Q: The target is a PH domain-containing protein from Cellulophaga: MRTFNLTESDTTILLKKDKAEIENWIENLEFINTELEYFTEIETKILKDNSINQLIQTLKRGNTLKLGILYRCESNMSKIRECDSMQCDTYYLNNHEKNRTSYLEHMKLCYQLKTKIYDNLLKFKVT

The starting binder is a nanobody, numbered sequentially along its chain: QVQLVESGGGLVQPGRSLRLSCAASGYPISKSIMAWYRQAPGKQRELVASIYSEDLIDYADSVKGRFTISRDNGKNTVYLQMNSLKPEDTAVYYCNVAFRDYWGQGTQVTVSS

A: All structures and changes in binding discussed here are computed predictions, not laboratory measurements.

Q: The binder's Tyr52, in CDR2, lies against target Thr58, Gly62, Lys66, His106 and Leu109, and hydrogen-bonds to His106. Is Tyr52Thr predicted to bind more tightly or more loosely than the starting design?

A: Far more loosely in the prediction, so the starting design remains the incumbent. Threonine only grazes target Thr58. It is probably too short to fill the ring's space, and new contacts elsewhere, including a salt bridge from binder Glu54 to target Lys66, do not compensate.

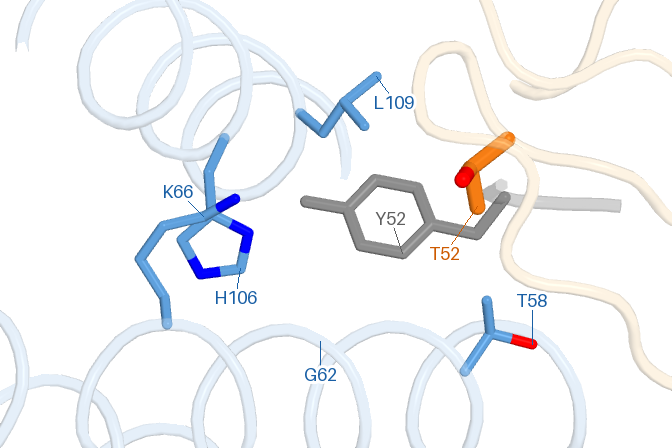
Tyr52Thr, with the old side chain gray, the new one orange, and target Thr58, Gly62, Lys66, His106 and Leu109 blue. Only one of the repeated predictions is pictured each time, with dashes for its possible hydrogen bonds; a bond that most other predictions lack is treated as absent in the text.

Q: Asp58 in CDR2 has a hydrogen bond to target Thr58 and a salt bridge to Arg61. Should I worry that Asp58Gly might wreck binding?

A: No, it is predicted to enhance binding, and this variant becomes the incumbent. Glycine gives up both bonds and just brushes target Arg61, so the contacts don't explain the gain. Possibly the aspartate's bonds fail to repay the cost of stripping water from its charge.

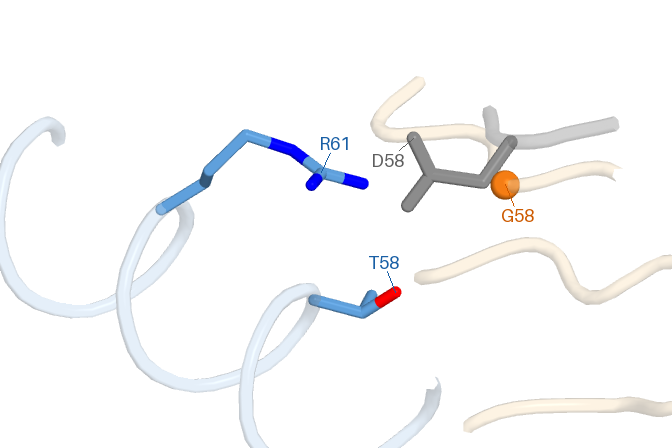
Asp58Gly beside target Thr58 and Arg61.

Q: Phe99 in CDR3 rests on target Leu55, Gln112 and Leu113. Does Phe99Leu bring stronger predicted binding than the incumbent's?

A: No, predicted binding weakens, and phenylalanine stays. Leucine reaches the same residues plus target Leu109, while binder Tyr52 loses its packing against target Leu59 and His106. The broad ring may fill this largely hydrophobic patch better than a branched chain does.

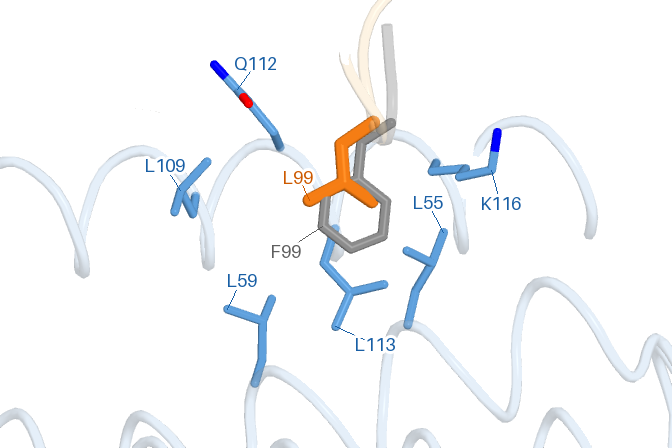
Phe99Leu among target Leu55, Leu109, Gln112 and Leu113.

Q: Leu56 in CDR2 touches target Arg61, Gly62 and Leu65, and Ala98 in CDR3 touches target Leu55. Is Leu56Tyr + Ala98Leu computed to be affinity-enhancing, affinity-reducing or affinity-neutral?

A: It is computed to be strongly affinity-reducing, and neither mutation is kept. The binder cannot be placed reliably, so there are no new contacts to read. Two larger side chains may crowd the target's helix, but their effects can't be separated.

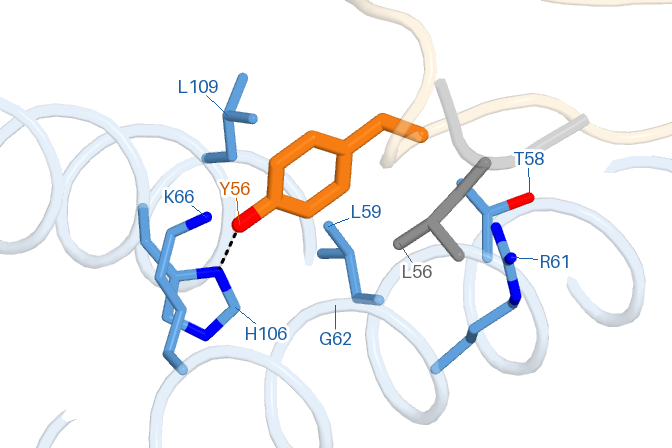
Leu56Tyr, with target residues including Thr58, Arg61 and Gly62.

Q: Arg100 in CDR3 leans on target Gln112. Should the Arg100Lys variant bind less or more avidly than the incumbent?

A: About equally avidly, as modelled, so arginine stays. Lysine hardly reaches target Gln112, while binder Ile33 and Phe99 gain contact with target Leu59, and Phe99 also with target Lys116. The positive charge is preserved, and the small packing changes may cancel out.

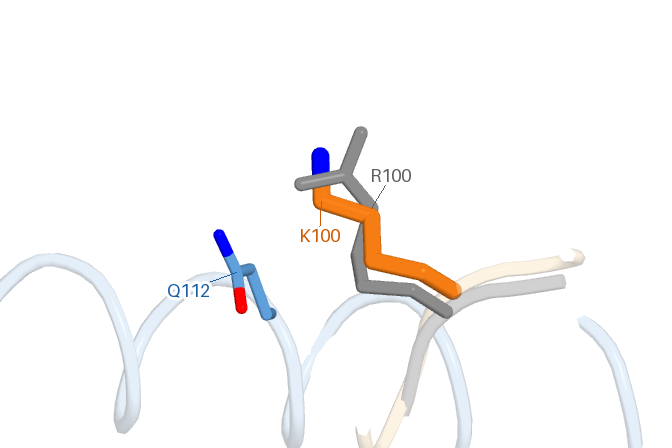
Arg100Lys next to target Gln112.

Q: Ser30 in CDR1 makes no consistent contact with the target. Is Ser30Glu expected to bind more tightly or more loosely?

A: Neither; it is expected to bind about as well, and the incumbent stands. Glutamate finds no lasting partner either, so its charge presumably stays in water.

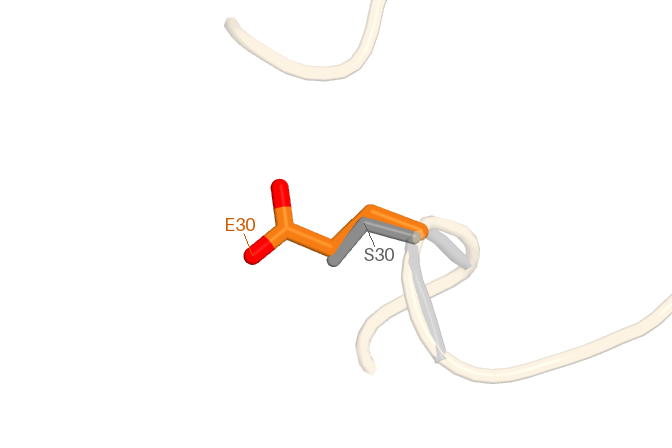
Ser30Glu, with no target residue near enough to draw.

Q: In CDR1, Lys31 contacts target Glu105 and Ile33 contacts target Leu109. Is there reason to fear Lys31Gly + Ile33Leu?

A: No, predicted binding improves, and both mutations join the incumbent. Gly31 has little contact with target Glu105, while Leu33 spans target Leu55 and Leu109. Binder Phe99 also gains target Leu109, although binder Tyr52 and Ala98 lose some packing. Leucine branches farther from the backbone than isoleucine and may bridge the two target leucines better, but neither mutation can be credited alone.

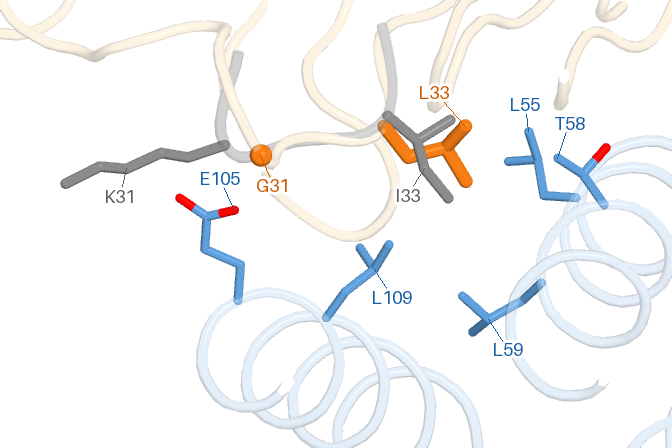
Lys31Gly + Ile33Leu near target Leu55, Glu105 and Leu109.

Q: Ser50 in CDR2 only skims target Leu55 and Thr58. Does Ser50Gly strengthen modelled binding?

A: No, modelled binding weakens greatly, and serine is retained. No dependable binding arrangement emerges. The serine's faint contacts don't account for so large a loss; perhaps the flexibility of glycine loosens the strand leading to binder Tyr52.

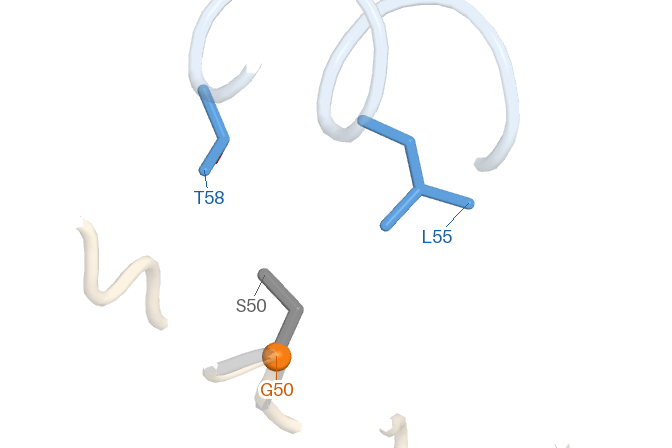
Ser50Gly laid onto the earlier design's pose, beside target Leu55 and Thr58.

Q: Glu54 in CDR2 has no stable target contact, and binder Arg100 still meets target Gln112. How would you categorise Glu54Thr + Arg100Lys?

A: Affinity-neutral in the prediction, so the pair is not adopted. Thr54 also lacks a regular partner, and Lys100 only grazes target Gln112. Among other shifts, binder Tyr52 gains a hydrogen bond to target Glu105 and loses contact with target Leu59. Neither replaced side chain appears essential.

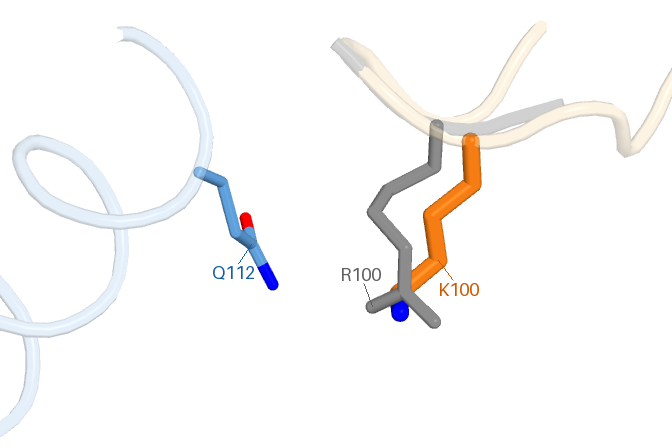
The Arg100Lys mutation of this pair, with target Gln112.

Q: Binder Leu33 sits against target Leu55 and Leu109, and binder Leu56 against target Arg61 and Gly62. Is Leu33Trp + Leu56Ser predicted to bind less or more avidly?

A: Much less avidly, by the prediction, and the incumbent holds. The variant's position on the target is too uncertain to give contacts. Tryptophan may be too bulky beside the target leucines, serine may surrender useful nonpolar packing, or both.

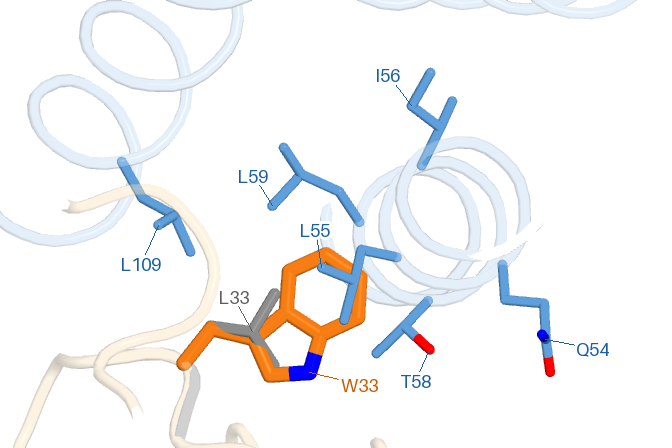
Leu33Trp laid onto the earlier design's pose, near target Leu55, Thr58, Leu59 and Leu109.

Q: Leu33Ala + Gly58Asp shortens the side chain touching target Leu55 and Leu109, and restores aspartate where glycine brushes target Thr58 and Arg61. Is computed binding tighter or looser?

A: Computed binding is far looser, so both are dropped. Ala33 scarcely reaches target Leu109, while Asp58 recovers its hydrogen bond to target Thr58 and salt bridge to Arg61. The binder shifts, and its framework residues Tyr37 and Leu47 lose hold of target Ser51. Aspartate is already disfavored here on its own, and lost hydrophobic packing at binder position 33 may add to the harm.

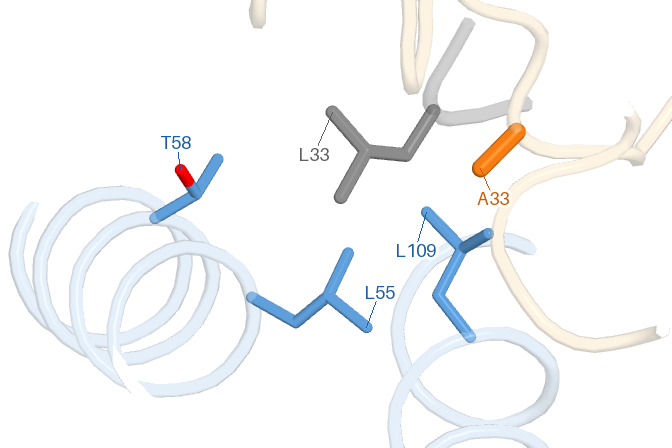
Leu33Ala with target Leu55, Thr58 and Leu109.

Q: Binder Tyr52 now contacts target Leu59, Lys66 and Leu109 and hydrogen-bonds to His106, while binder Leu56 meets target Arg61 and Gly62. Should I be worried about Tyr52Lys + Leu56Asp?

A: Yes, binding is predicted to worsen sharply, and the variant is discarded. It yields no trustworthy placement on the target. Putting charges where two uncharged side chains pack is plausibly costly, though the share of each is unknown.

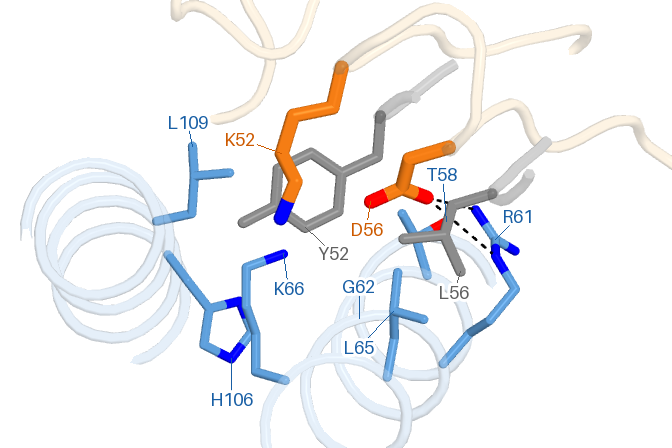
Tyr52Lys + Leu56Asp with target Arg61, Gly62, Lys66, His106 and Leu109.

Q: Take that same binder leucine, against target Arg61 and Gly62. Does Leu56Val give stronger predicted binding than the incumbent?

A: Yes, stronger binding is predicted, making this the new incumbent. Valine keeps both contacts and adds target Thr58. Binder Ser50 gains a hydrogen bond to that threonine, and binder Tyr52 gains packing against target Gly62 and His106. A compact nonpolar side chain seems to let CDR2 settle more snugly against the helix.

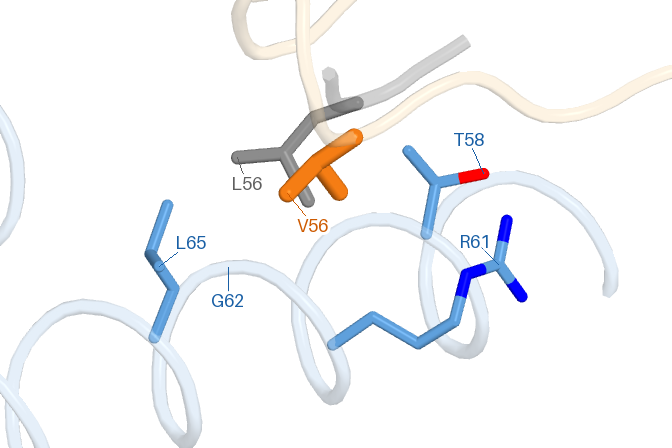
Leu56Val beside target Thr58, Arg61, Gly62 and Leu65.

Q: Ile57 in CDR2 hydrogen-bonds through its backbone to target Arg61. Does Ile57Leu class as enhancing, reducing or neutral for modelled affinity?

A: Neutral for modelled affinity, so isoleucine remains. Leucine makes the same bond, probably because a backbone interaction depends little on which of these similar side chains is attached.

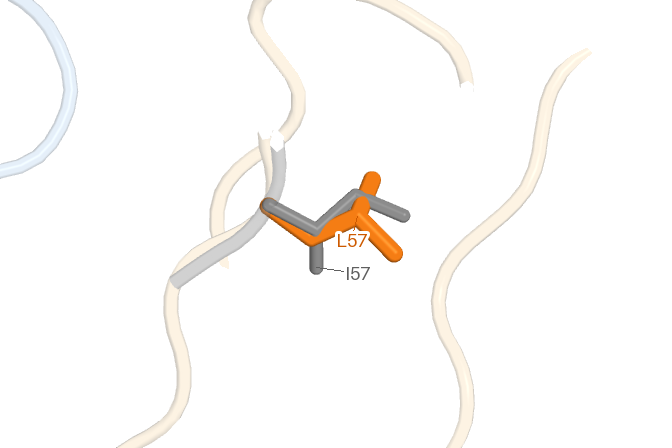
Ile57Leu, with no target residue close enough to be shown.

Q: Binder Tyr52 currently nestles among target Leu59, Gly62, Lys66, His106 and Leu109, still hydrogen-bonded to His106. Is Tyr52Asn expected to bind less or more avidly?

A: It is expected to bind less avidly, and tyrosine stays. Asparagine makes only glancing contact with target Leu109. Binder Ser53 gains a hydrogen bond to target Glu105, and binder Glu54 bonds to target Lys66 and Ser102. As with threonine, new polar links nearby apparently cannot replace the ring.

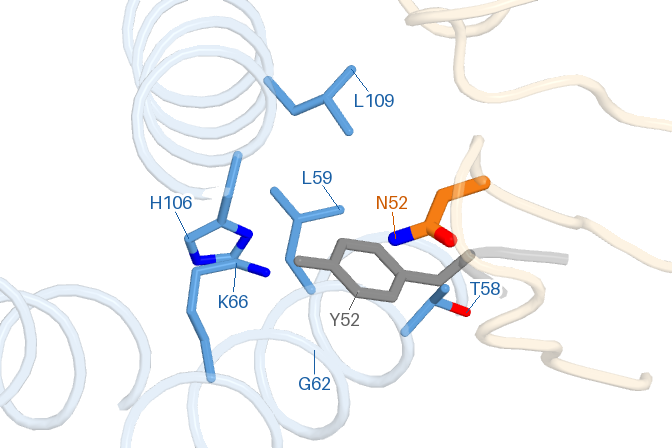
Tyr52Asn among target Leu59, Gly62, Lys66, His106 and Leu109.

Q: Tyr27 in CDR1 lightly touches target Gln112. Does Tyr27Ile tighten or loosen predicted binding?

A: Neither; predicted binding is about the same, and the incumbent is unchanged. Isoleucine has no persistent target contact, and binder Phe99 loses touch with target Ile52. This tyrosine seems peripheral to the interface.

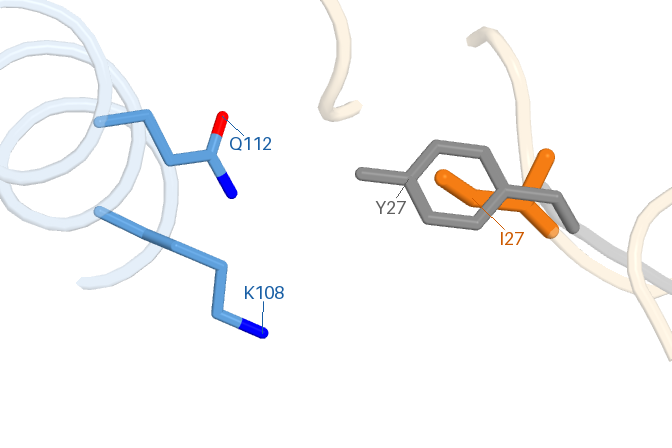
Tyr27Ile near target Lys108 and Gln112.

Q: Tyr52Met + Val56Ile replaces the ring bonded to target His106 and the valine lying on target Thr58, Arg61 and Gly62. Should I expect damage?

A: Yes, predicted binding worsens, and neither is carried forward. Met52 lies against target Thr58, Leu59 and Gly62 but lacks the contacts with Lys66, His106 and Leu109. The binder's Ile56 touches target Arg61 and Leu65. Losing the ring and its hydroxyl is a likely cause, although the larger residue at 56 may contribute.

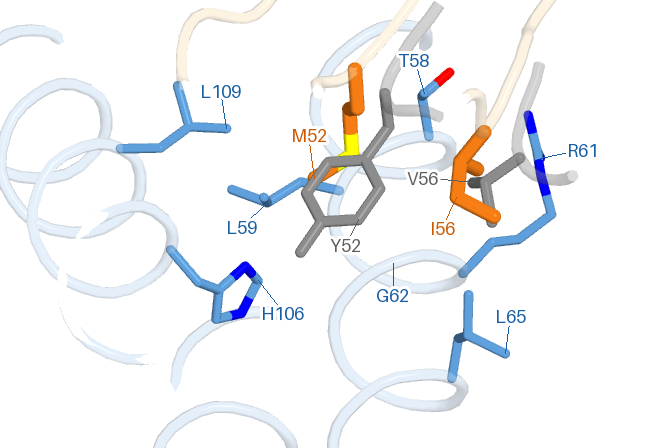
Tyr52Met + Val56Ile with target Thr58, Leu59, Arg61, Gly62, Leu65 and His106.

Q: In this incumbent, binder Phe99 contacts target Ile52, Leu55, Gln112 and Leu113. Does Phe99Leu strengthen computed binding in this setting?

A: No, computed binding weakens again, so phenylalanine is kept. Leucine holds target Leu55, Gln112 and Leu113 but misses Ile52. Binder Leu33 also loses target Leu55, and binder Tyr37 loses target Ser51. A loss in both settings suggests that the ring's size and shape matter beyond its being hydrophobic.

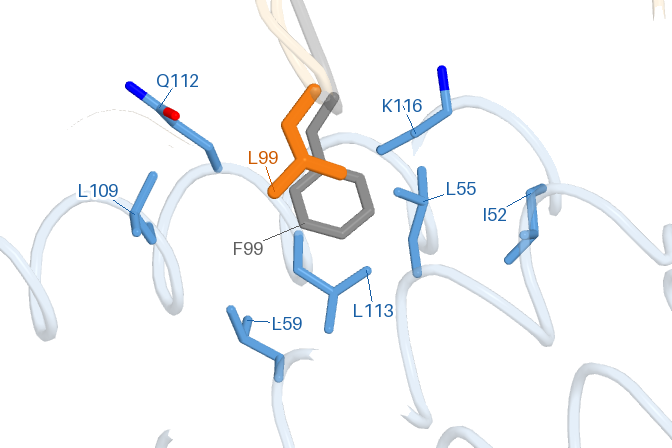
Phe99Leu among target Ile52, Leu55, Gln112 and Leu113.

Q: Which design comes out best overall?

A: The one carrying Lys31Gly + Ile33Leu + Leu56Val + Asp58Gly. It is predicted to bind far better than the starting design, and its interface is modelled with confidence.

Its sequence is: QVQLVESGGGLVQPGRSLRLSCAASGYPISGSLMAWYRQAPGKQRELVASIYSEDVIGYADSVKGRFTISRDNGKNTVYLQMNSLKPEDTAVYYCNVAFRDYWGQGTQVTVSS

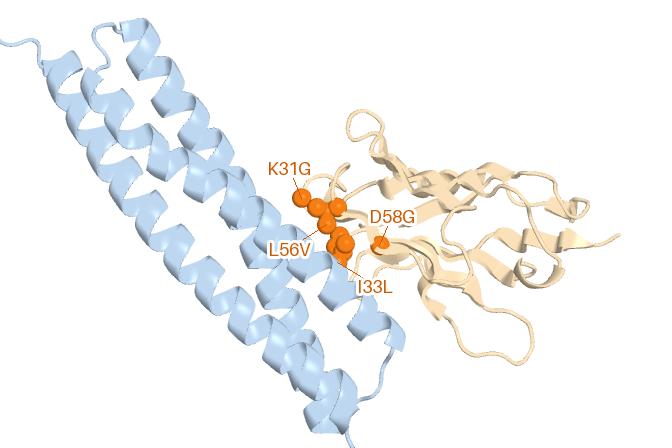
The whole final complex, with the target pale blue, the binder pale orange and the side chains that differ from the start as orange spheres.

Q: What does this target want from a binder?

A: The predictions favor two aromatic anchors on its helices. Binder Tyr52 reaches from target Leu59, Gly62 and Lys66 across to Leu109 and His106, hydrogen-bonding to the histidine. Binder Phe99 covers target Ile52, Leu55, Gln112 and Leu113.

Around them, the predictions favor modest side chains: leucine at binder position 33 against target Leu55 and Leu109, accompanied by glycine at 31; valine at 56; glycine over aspartate at 58; and serine at 50, bonded to target Thr58. The backbones of binder Leu47 and Ile57 add hydrogen bonds to target Ser51 and Arg61, respectively. Binder positions 27, 30, 54, 57 and 100 tolerate the mutations tried, with no clear predicted gain.

They disfavor trading either anchor for the non-aromatic residues tried, or reducing Ser50 to glycine. Bulky or polar residues at binder position 56, very large or very small ones at 33, and leucine at 98 also look risky, though that evidence comes only from paired mutations. On this surface, the predictions tend to reward a close fit over an extra salt bridge.